# Side-chain recognition between a minibinder and a bacterial inner membrane protein

The target is a bacterial inner membrane protein, possibly a single domain of it: MVESKAANTLKQNPEMERTKMKRKPYSAGAVKFLFWFMEFRKTVQLLSESKSFADIKKLNEETNIYGAPTKLRARQIYSTVTARIKTLDESFYPIFLSSDLATQKLFVLTAALLHDTLFFDFVYEVVREKMILGSDELTDADIRIFFKNKQEQSEKVASFQDYTLRRLGSCYKTQLYEAGLLESNRTNGTRKILKPILDIAFEHWLYDHDLGIMVKTLTGVR

The starting design is a minibinder of 88 residues: SDKKAWEAIISAVEDAEPEDFDEVIARLEELLEQYDGVFREVVERLLKLYREQKASGHGSKSYSELLRFRNEITLDLVDERDEFMASQ

Co-folded model of the target and the binder:
Amino acid sequence: MVESKAANTLKQNPEMERTKMKRKPYSAGAVKFLFWFMEFRKTVQLLSESKSFADIKKLNEETNIYGAPTKLRARQIYSTVTARIKTLDESFYPIFLSSDLATQKLFVLTAALLHDTLFFDFVYEVVREKMILGSDELTDADIRIFFKNKQEQSEKVASFQDYTLRRLGSCYKTQLYEAGLLESNRTNGTRKILKPILDIAFEHWLYDHDLGIMVKTLTGVR
Amino acid sequence: SDKKAWEAIISAVEDAEPEDFDEVIARLEELLEQYDGVFREVVERLLKLYREQKASGHGSKSYSELLRFRNEITLDLVDERDEFMASQ
């Protein structure tokens, strides 16, 4: 098989590799979403038991499978969790369900990052860079600088109000803590970054599905 | 303005450390004196919720449980704000 010139250029430039990914427009949607690990896992379990997405939607409407306080929240959880699940090839279901808790959390984070381009870019440009440089601290200044730079690069992000950007930062920290990449989720101050060691089955699955960029993103590799 | 009132109420919950219920209660008590009508009702409901949770409860709750409590209340307030603003 002969590689094209464009494909060869992408292998030599990681930032072009990122742009080869299917990228949704930037969104501030994370201000309305939680990590929803338990809900994600329950949904994958039902899918593995041969329920369709439509079956699960109906089950949720009828029986509130996530234990949400309102029907609106139950629908929001279903919609967000299934959108995240759909970013991954369904071959992940058995690998995910047989993995330990730490690996399951990384699968959920992977799905969330593939679903939310701005959040992906935060982890790739900020958290990954900290890991590469051997820095183990994520500071509030790092977050503010990221958003300032994105406001200069993107009219969409420039249109977000300061309050929205503050909430996005808080939501990103919370999700990274729940995923196991931050040691704590203190509202103010510095967070210690925890560099994961990827389980071999998970890492292999990522490479097999053209998600090698995710290995770099999660583990701090150039 | 209504937007600033929502921001103040949401920030009182979201900006506190998950375990620091006294901080949230103190901030909400300040806001209670600043607002009437719908906003006062929201603050009163939050105060009741936080006081009840504190009283029932517990040095036995894990950090993760307290974080979920705060984050779910925050999300509920965000939804309530959006519903309110859409009706204006």

The site is rich in positive charge. Target Arg166 and Arg167 meet the binder's first helix, Arg186 meets the acidic loop that follows it, and Lys32 and Arg73 pair with aspartates on the fourth helix. Among these charges, target Leu34, Trp36, Tyr163, Thr174 and Tyr177 offer surfaces for packing.

All structures and binding outcomes here are computed predictions, with no experimental measurements behind them. Each mutant is compared with the parent sequence, meaning the best design up to that point.

## 1. Glu14→Asp

With Glu14→Asp, the binder is predicted to hold the target less tightly. Glu14, on the binder's first helix, lies against target Arg167 and forms a salt bridge with it. Aspartate keeps the charge but is one methylene shorter, so reach may matter here, although the mutant has no reliable modelled pose to confirm this. Glu14 stays.

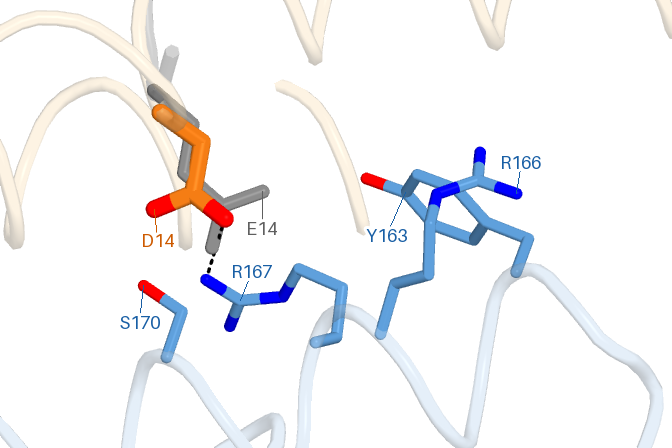
Glu14→Asp beside target Tyr163, Arg166 and Arg167, with the old side chain gray, the new one orange and target residues blue. Throughout, dashed lines are the polar contacts of just the one model drawn; the text counts only contacts that most of the models share.

## 2. Val78→Glu

With Val78→Glu in place, predicted binding falls steeply. Val78, on the binder's fourth helix, rests against target Lys32. A glutamate might seem a natural partner for lysine, but much of a lysine side chain is hydrocarbon, which may prefer a nonpolar neighbour. The mutant's placement is too uncertain to show new contacts, and the change is dropped.

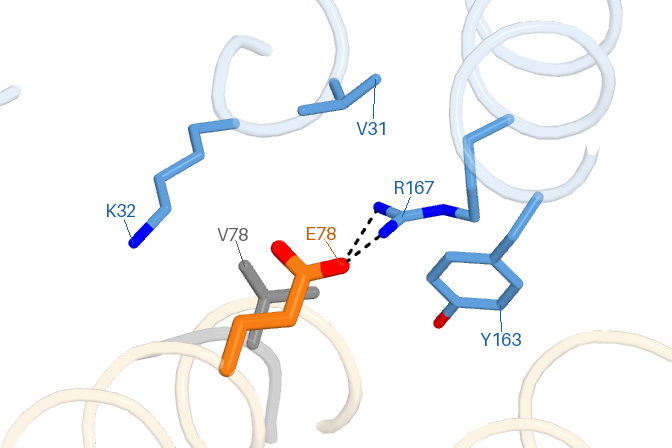
Val78→Glu with target Val31, Lys32, Tyr163 and Arg167.

## 3. Glu14→Tyr

The Glu14→Tyr mutant is one to discard, with far weaker predicted binding. Tyrosine can lie against arginine, but it cannot reproduce the salt bridge to target Arg167, and no dependable pose emerges. Taken with the aspartate result, this suggests that the position needs both the charge and the length of glutamate.

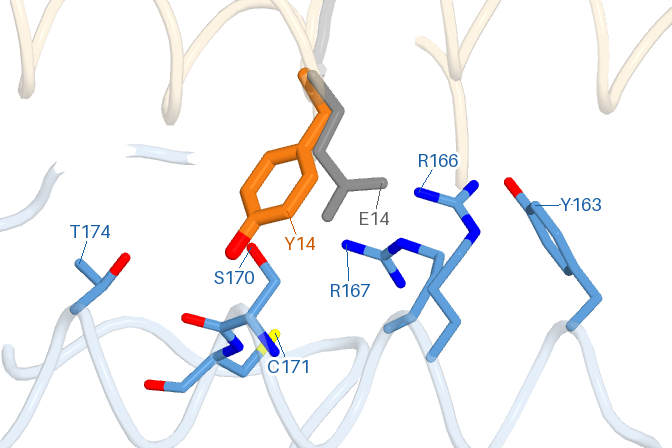
Glu14→Tyr laid onto the parent's pose, near target Tyr163, Arg166, Arg167 and Ser170.

## 4. Glu17→Ser

The binder is changed by Glu17→Ser, and a large loss of computed binding follows. In the binder's loop, Glu17 packs against target Arg186, pairs with its charge and hydrogen-bonds to the backbone of Thr187. Short, neutral serine probably cannot sustain this arrangement, though the mutant cannot be positioned with confidence. The parent sequence stands.

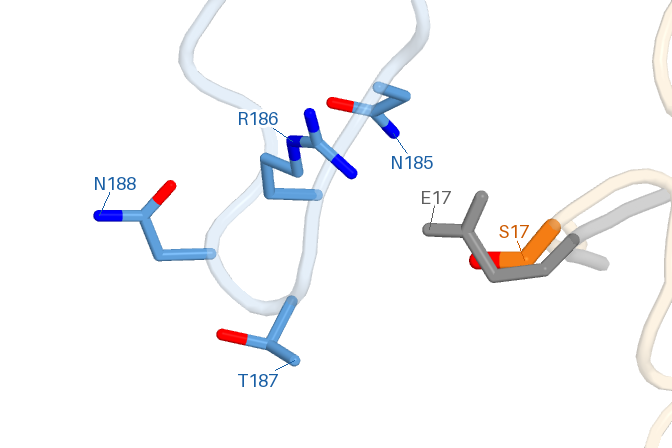
Glu17→Ser beside target Asn185, Arg186, Thr187 and Asn188.

## 5. Asn71→Gln

Asn71→Gln counts as a winner for predicted binding, by a wide margin. Asn71, on the binder's fourth helix, only grazes target Leu34, Thr174 and Glu178. Glutamine carries the same amide one methylene farther out, packing against Leu34 and hydrogen-bonding to Glu178. The added reach seems to outweigh the loss of a backbone hydrogen bond between binder Leu75 and target Arg73. This mutant becomes the parent sequence.

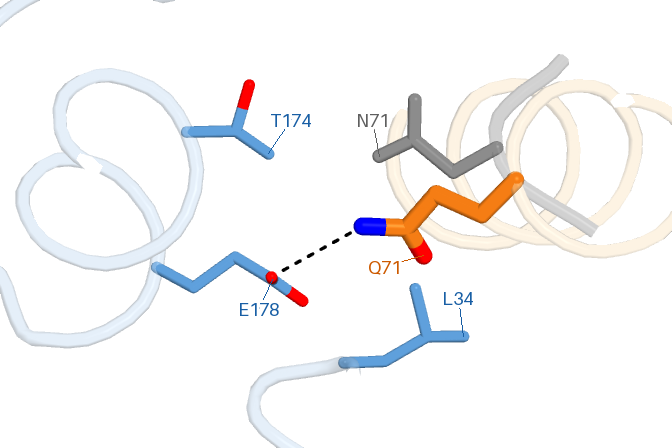
Asn71→Gln with target Leu34, Thr174 and Glu178.

## 6. Val78→Glu alongside Gln71

With Val78→Glu made in the new parent sequence, the binder is expected to bind far less tightly. This time the glutamate's partner is visible: it forms a salt bridge with target Arg167, while the packing that valine had against Lys32 is gone. The new ion pair apparently does not repay the lost nonpolar contact, and Val78 is retained.

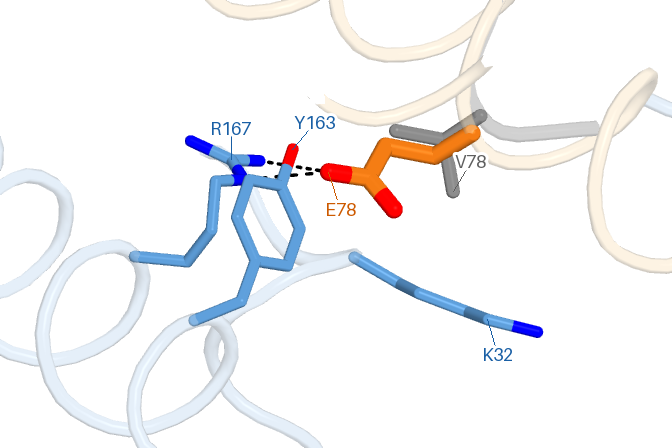
Val78→Glu with target Lys32, Tyr163 and Arg167.

## 7. Asp79→Asn

With Asp79→Asn in place, modelled binding falls. Asp79, on the binder's fourth helix, forms a salt bridge with target Arg73, whereas asparagine merely brushes Lys32, Arg73 and Gln76. Binder Leu75 also loses its packing against target Leu34. Because the two side chains are so alike in size, the missing charge is the likely cause. Asp79 stays.

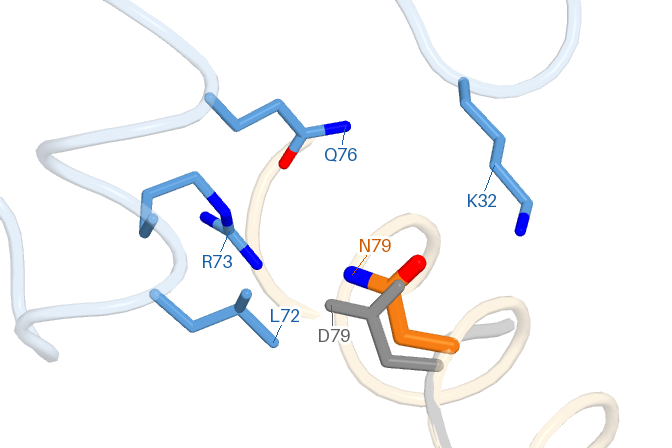
Asp79→Asn among target Lys32, Leu72, Arg73 and Gln76.

## 8. Tyr63→Trp

The Tyr63→Trp mutant is rejected, as it is predicted to bind far worse. Tyr63, on the binder's fourth helix, lies against target Tyr177 and Asn185 and hydrogen-bonds to the latter. Tryptophan keeps Tyr177 and reaches Ser184 but gives up Asn185. An aromatic ring alone thus seems insufficient, and the shape and hydrogen bonding of tyrosine may both matter.

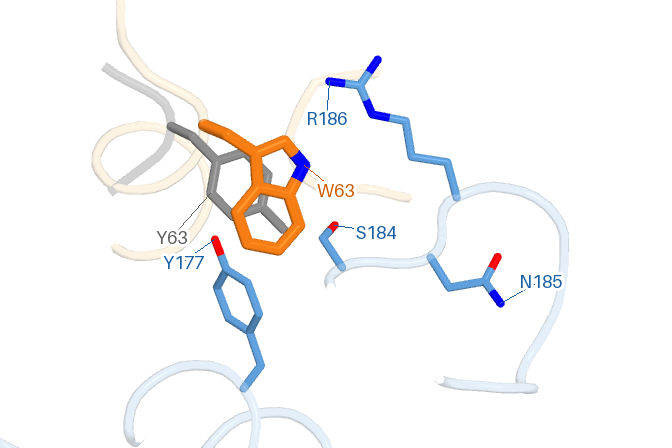
Tyr63→Trp beside target Tyr177, Ser184, Asn185 and Arg186.

## 9. Arg81→Lys

The binder is changed by Arg81→Lys, and predicted binding is enhanced. Arg81, on the binder's fourth helix, makes only glancing contact with target Tyr163, and the equally positive lysine has no lasting partner on the target. The contacts do not explain the gain. Lys81 joins Gln71 in the parent sequence.

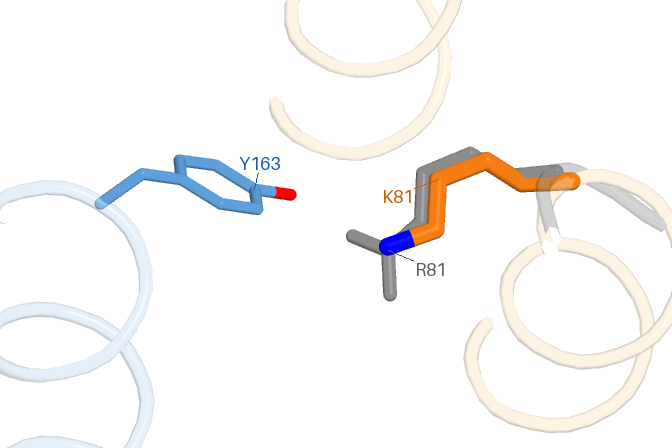
Arg81→Lys with target Tyr163.

## 10. Ser64→Asp + Val78→Leu

Ser64→Asp + Val78→Leu comes out ahead in computed binding. Both positions lie on the binder's fourth helix. Ser64 has no consistent contact with the target, whereas aspartate, a good acceptor, hydrogen-bonds to target Tyr177. Leu78 preserves the packing against target Lys32 with a larger nonpolar side chain, while binder Leu67 loses contact with target Glu178. Either change could account for the gain, and both enter the parent sequence.

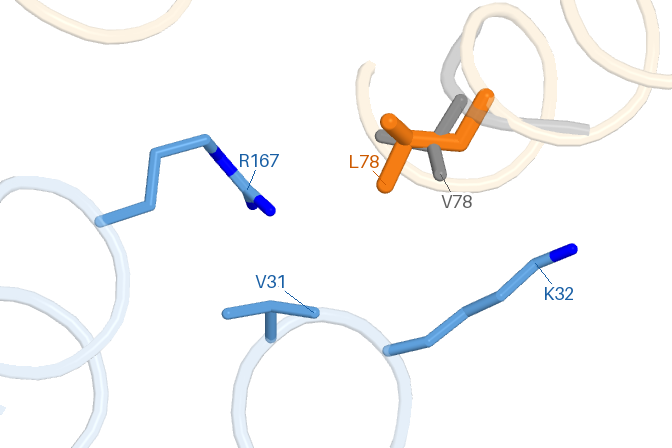
Val78→Leu with target Val31, Lys32 and Arg167.

## 11. Lys3→Tyr

With Lys3→Tyr, the binder is predicted to bind about as tightly as before. Lys3, at the start of the binder's first helix, hydrogen-bonds to target Gln161, while tyrosine finds no stable contact. That bond probably contributes little, as is common for polar contacts that compete with water. The parent sequence keeps Lys3.

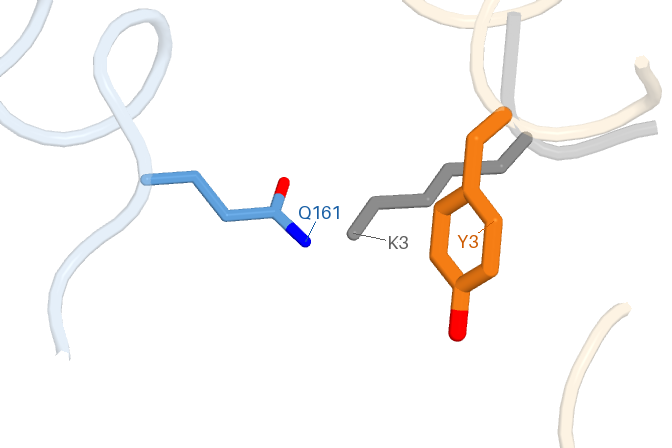
Lys3→Tyr with target Gln161.

## 12. Glu7→Gln + Leu78→Glu

With Glu7→Gln + Leu78→Glu in place, predicted binding falls. On the binder's first helix, Gln7 keeps the packing against target Tyr163 and gains a hydrogen bond to Gln161, while binder Lys3 loses its own. Glu78 trades packing against target Lys32 for packing and a salt bridge with Arg167. The earlier glutamate mutants at position 78 make it the likelier cause, but the two changes are not separated here. Neither is kept.

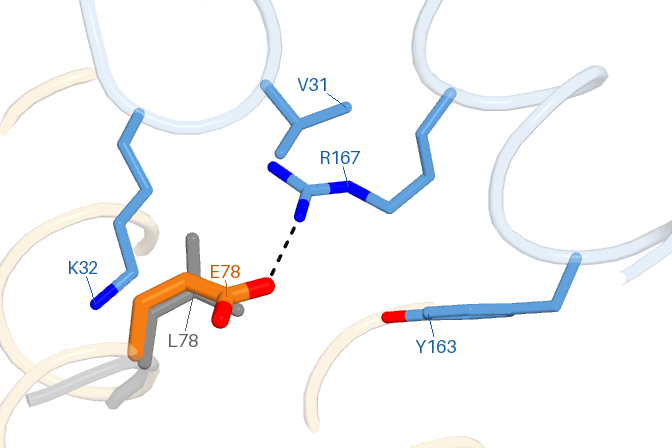
Leu78→Glu with target Val31, Lys32, Tyr163 and Arg167.

## 13. Glu17→Asp

The Glu17→Asp mutant brings no clear gain or loss in modelled binding. Aspartate gives up the salt bridge to target Arg186 but still lies against it, and it packs against Thr187 while keeping the hydrogen bonds to that residue. Binder Tyr63 loses its hydrogen bonds to target Asn185. Set beside the serine result, this suggests that a carboxylate able to engage Thr187 matters more than the salt bridge itself. Glu17 remains.

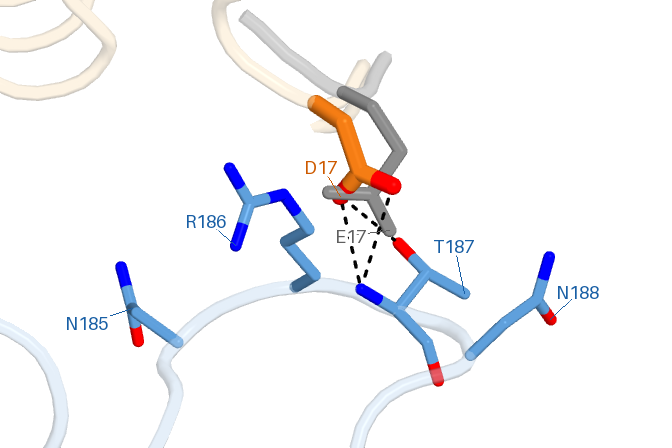
Glu17→Asp beside target Asn185, Arg186, Thr187 and Asn188.

## 14. Gln71→Asn

The binder is changed back by Gln71→Asn, and predicted binding is severely impaired. In the present parent sequence, Gln71 packs against target Leu34 without its earlier hydrogen bond to Glu178, and asparagine also reaches Leu34.

The differences lie elsewhere. Binder Tyr63 loses a hydrogen bond to target Asn185, and binder Leu67 leaves target Thr174, while binder Glu14, Ala16 and Leu78 gain contacts with target Tyr163, Thr187 and Arg167, respectively. These mixed shifts do not readily explain so large a loss, but glutamine is now preferred in two backgrounds, and it stays.

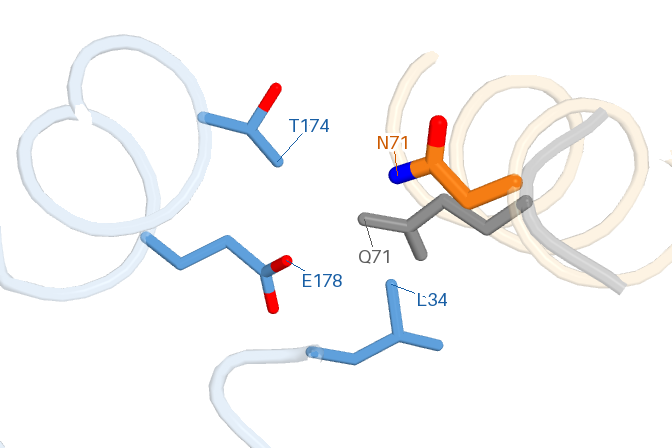
Gln71→Asn with target Leu34, Thr174 and Glu178.

## 15. Asp76→Asn + Asp79→Leu

Asp76→Asn + Asp79→Leu counts as a heavy loser for predicted binding. On the binder's fourth helix, Asp76 forms a salt bridge with target Arg73, and Asp79 with both Lys32 and Arg73. Asn76 scarcely reaches Arg73, and Leu79 settles against target Leu72.

Farther away, binder Glu17 and Tyr63 lose hydrogen bonds to target Thr187 and the Asn185 backbone, although binder Tyr63 and Leu67 gain packing against target Ser184 and Glu178. Removing negative charge beside a basic patch plausibly drives the loss, with the share of each change unknown. Both are dropped.

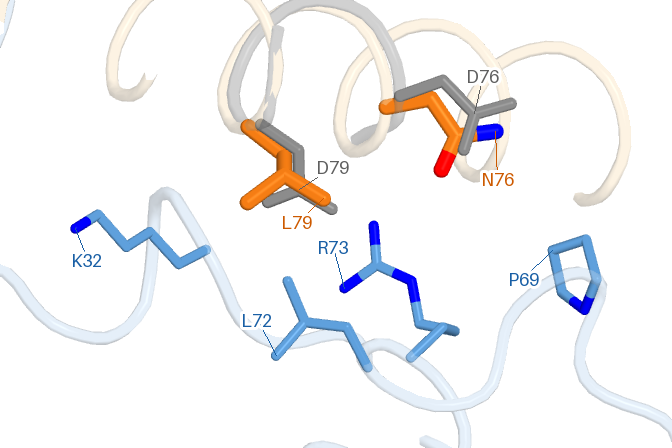
Asp76→Asn + Asp79→Leu among target Lys32, Pro69, Leu72 and Arg73.

## 16. Thr74→Gln

With Thr74→Gln, the binder is expected to hold the target less tightly. Thr74, on the binder's fourth helix, just skims target Arg167, and the longer glutamine makes no persistent contact. Binder Leu78 gains packing against Arg167, so the contacts offer no clear reason for the decline. Thr74 is retained.

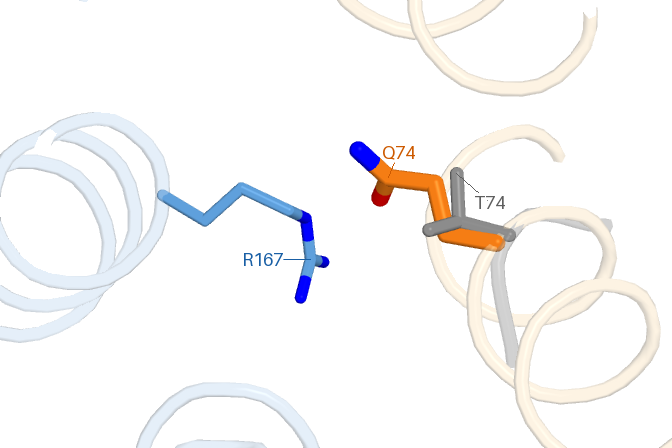
Thr74→Gln with target Arg167.

## The final design

The best design is mutant 10, which carries Ser64→Asp + Asn71→Gln + Val78→Leu + Arg81→Lys. It is predicted to bind far better than the starting design, and its interface is modelled with confidence.

Its sequence is: SDKKAWEAIISAVEDAEPEDFDEVIARLEELLEQYDGVFREVVERLLKLYREQKASGHGSKSYDELLRFRQEITLDLLDEKDEFMASQ

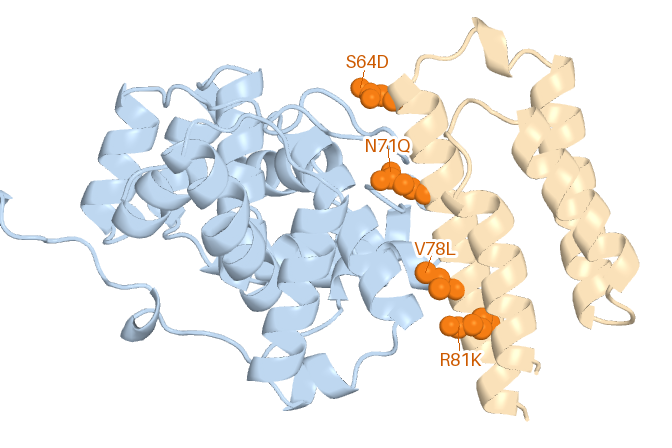
The whole final complex, with the target pale blue, the binder pale orange and the side chains that differ from the start as orange spheres.

## What this target wants from a binder

The predictions favor acidic side chains placed precisely against the target's basic residues. Binder position 14 does best with glutamate, facing target Arg167, while position 17 accepts glutamate or aspartate beside target Arg186 and Thr187. Binder Asp76 and Asp79 suit the patch formed by target Lys32 and Arg73. Binder Asp15, Glu19, Glu72 and Asp82 extend this charge pairing in the model, and Arg68 meets target Glu39, though none of these is varied.

Along the binder's fourth helix, the predictions also favor a close fit: tyrosine at 63 against target Tyr177 and Asn185, glutamine at 71 against Leu34, and a nonpolar residue at 78 against Lys32. Binder Leu67 and Leu75 supply further, untested packing. Asp64 and Leu78 are favored as a pair, and Lys81 and Thr74 are preferred for reasons the contacts leave open.

The changes to avoid, by these predictions, are a shorter or aromatic residue at 14, serine at 17, tryptophan at 63, asparagine at 71, glutamine at 74 and loss of charge at 79, alone or together with 76. Glutamate at 78 is also disfavored even when it forms a salt bridge, so a basic target does not reward negative charge at every position.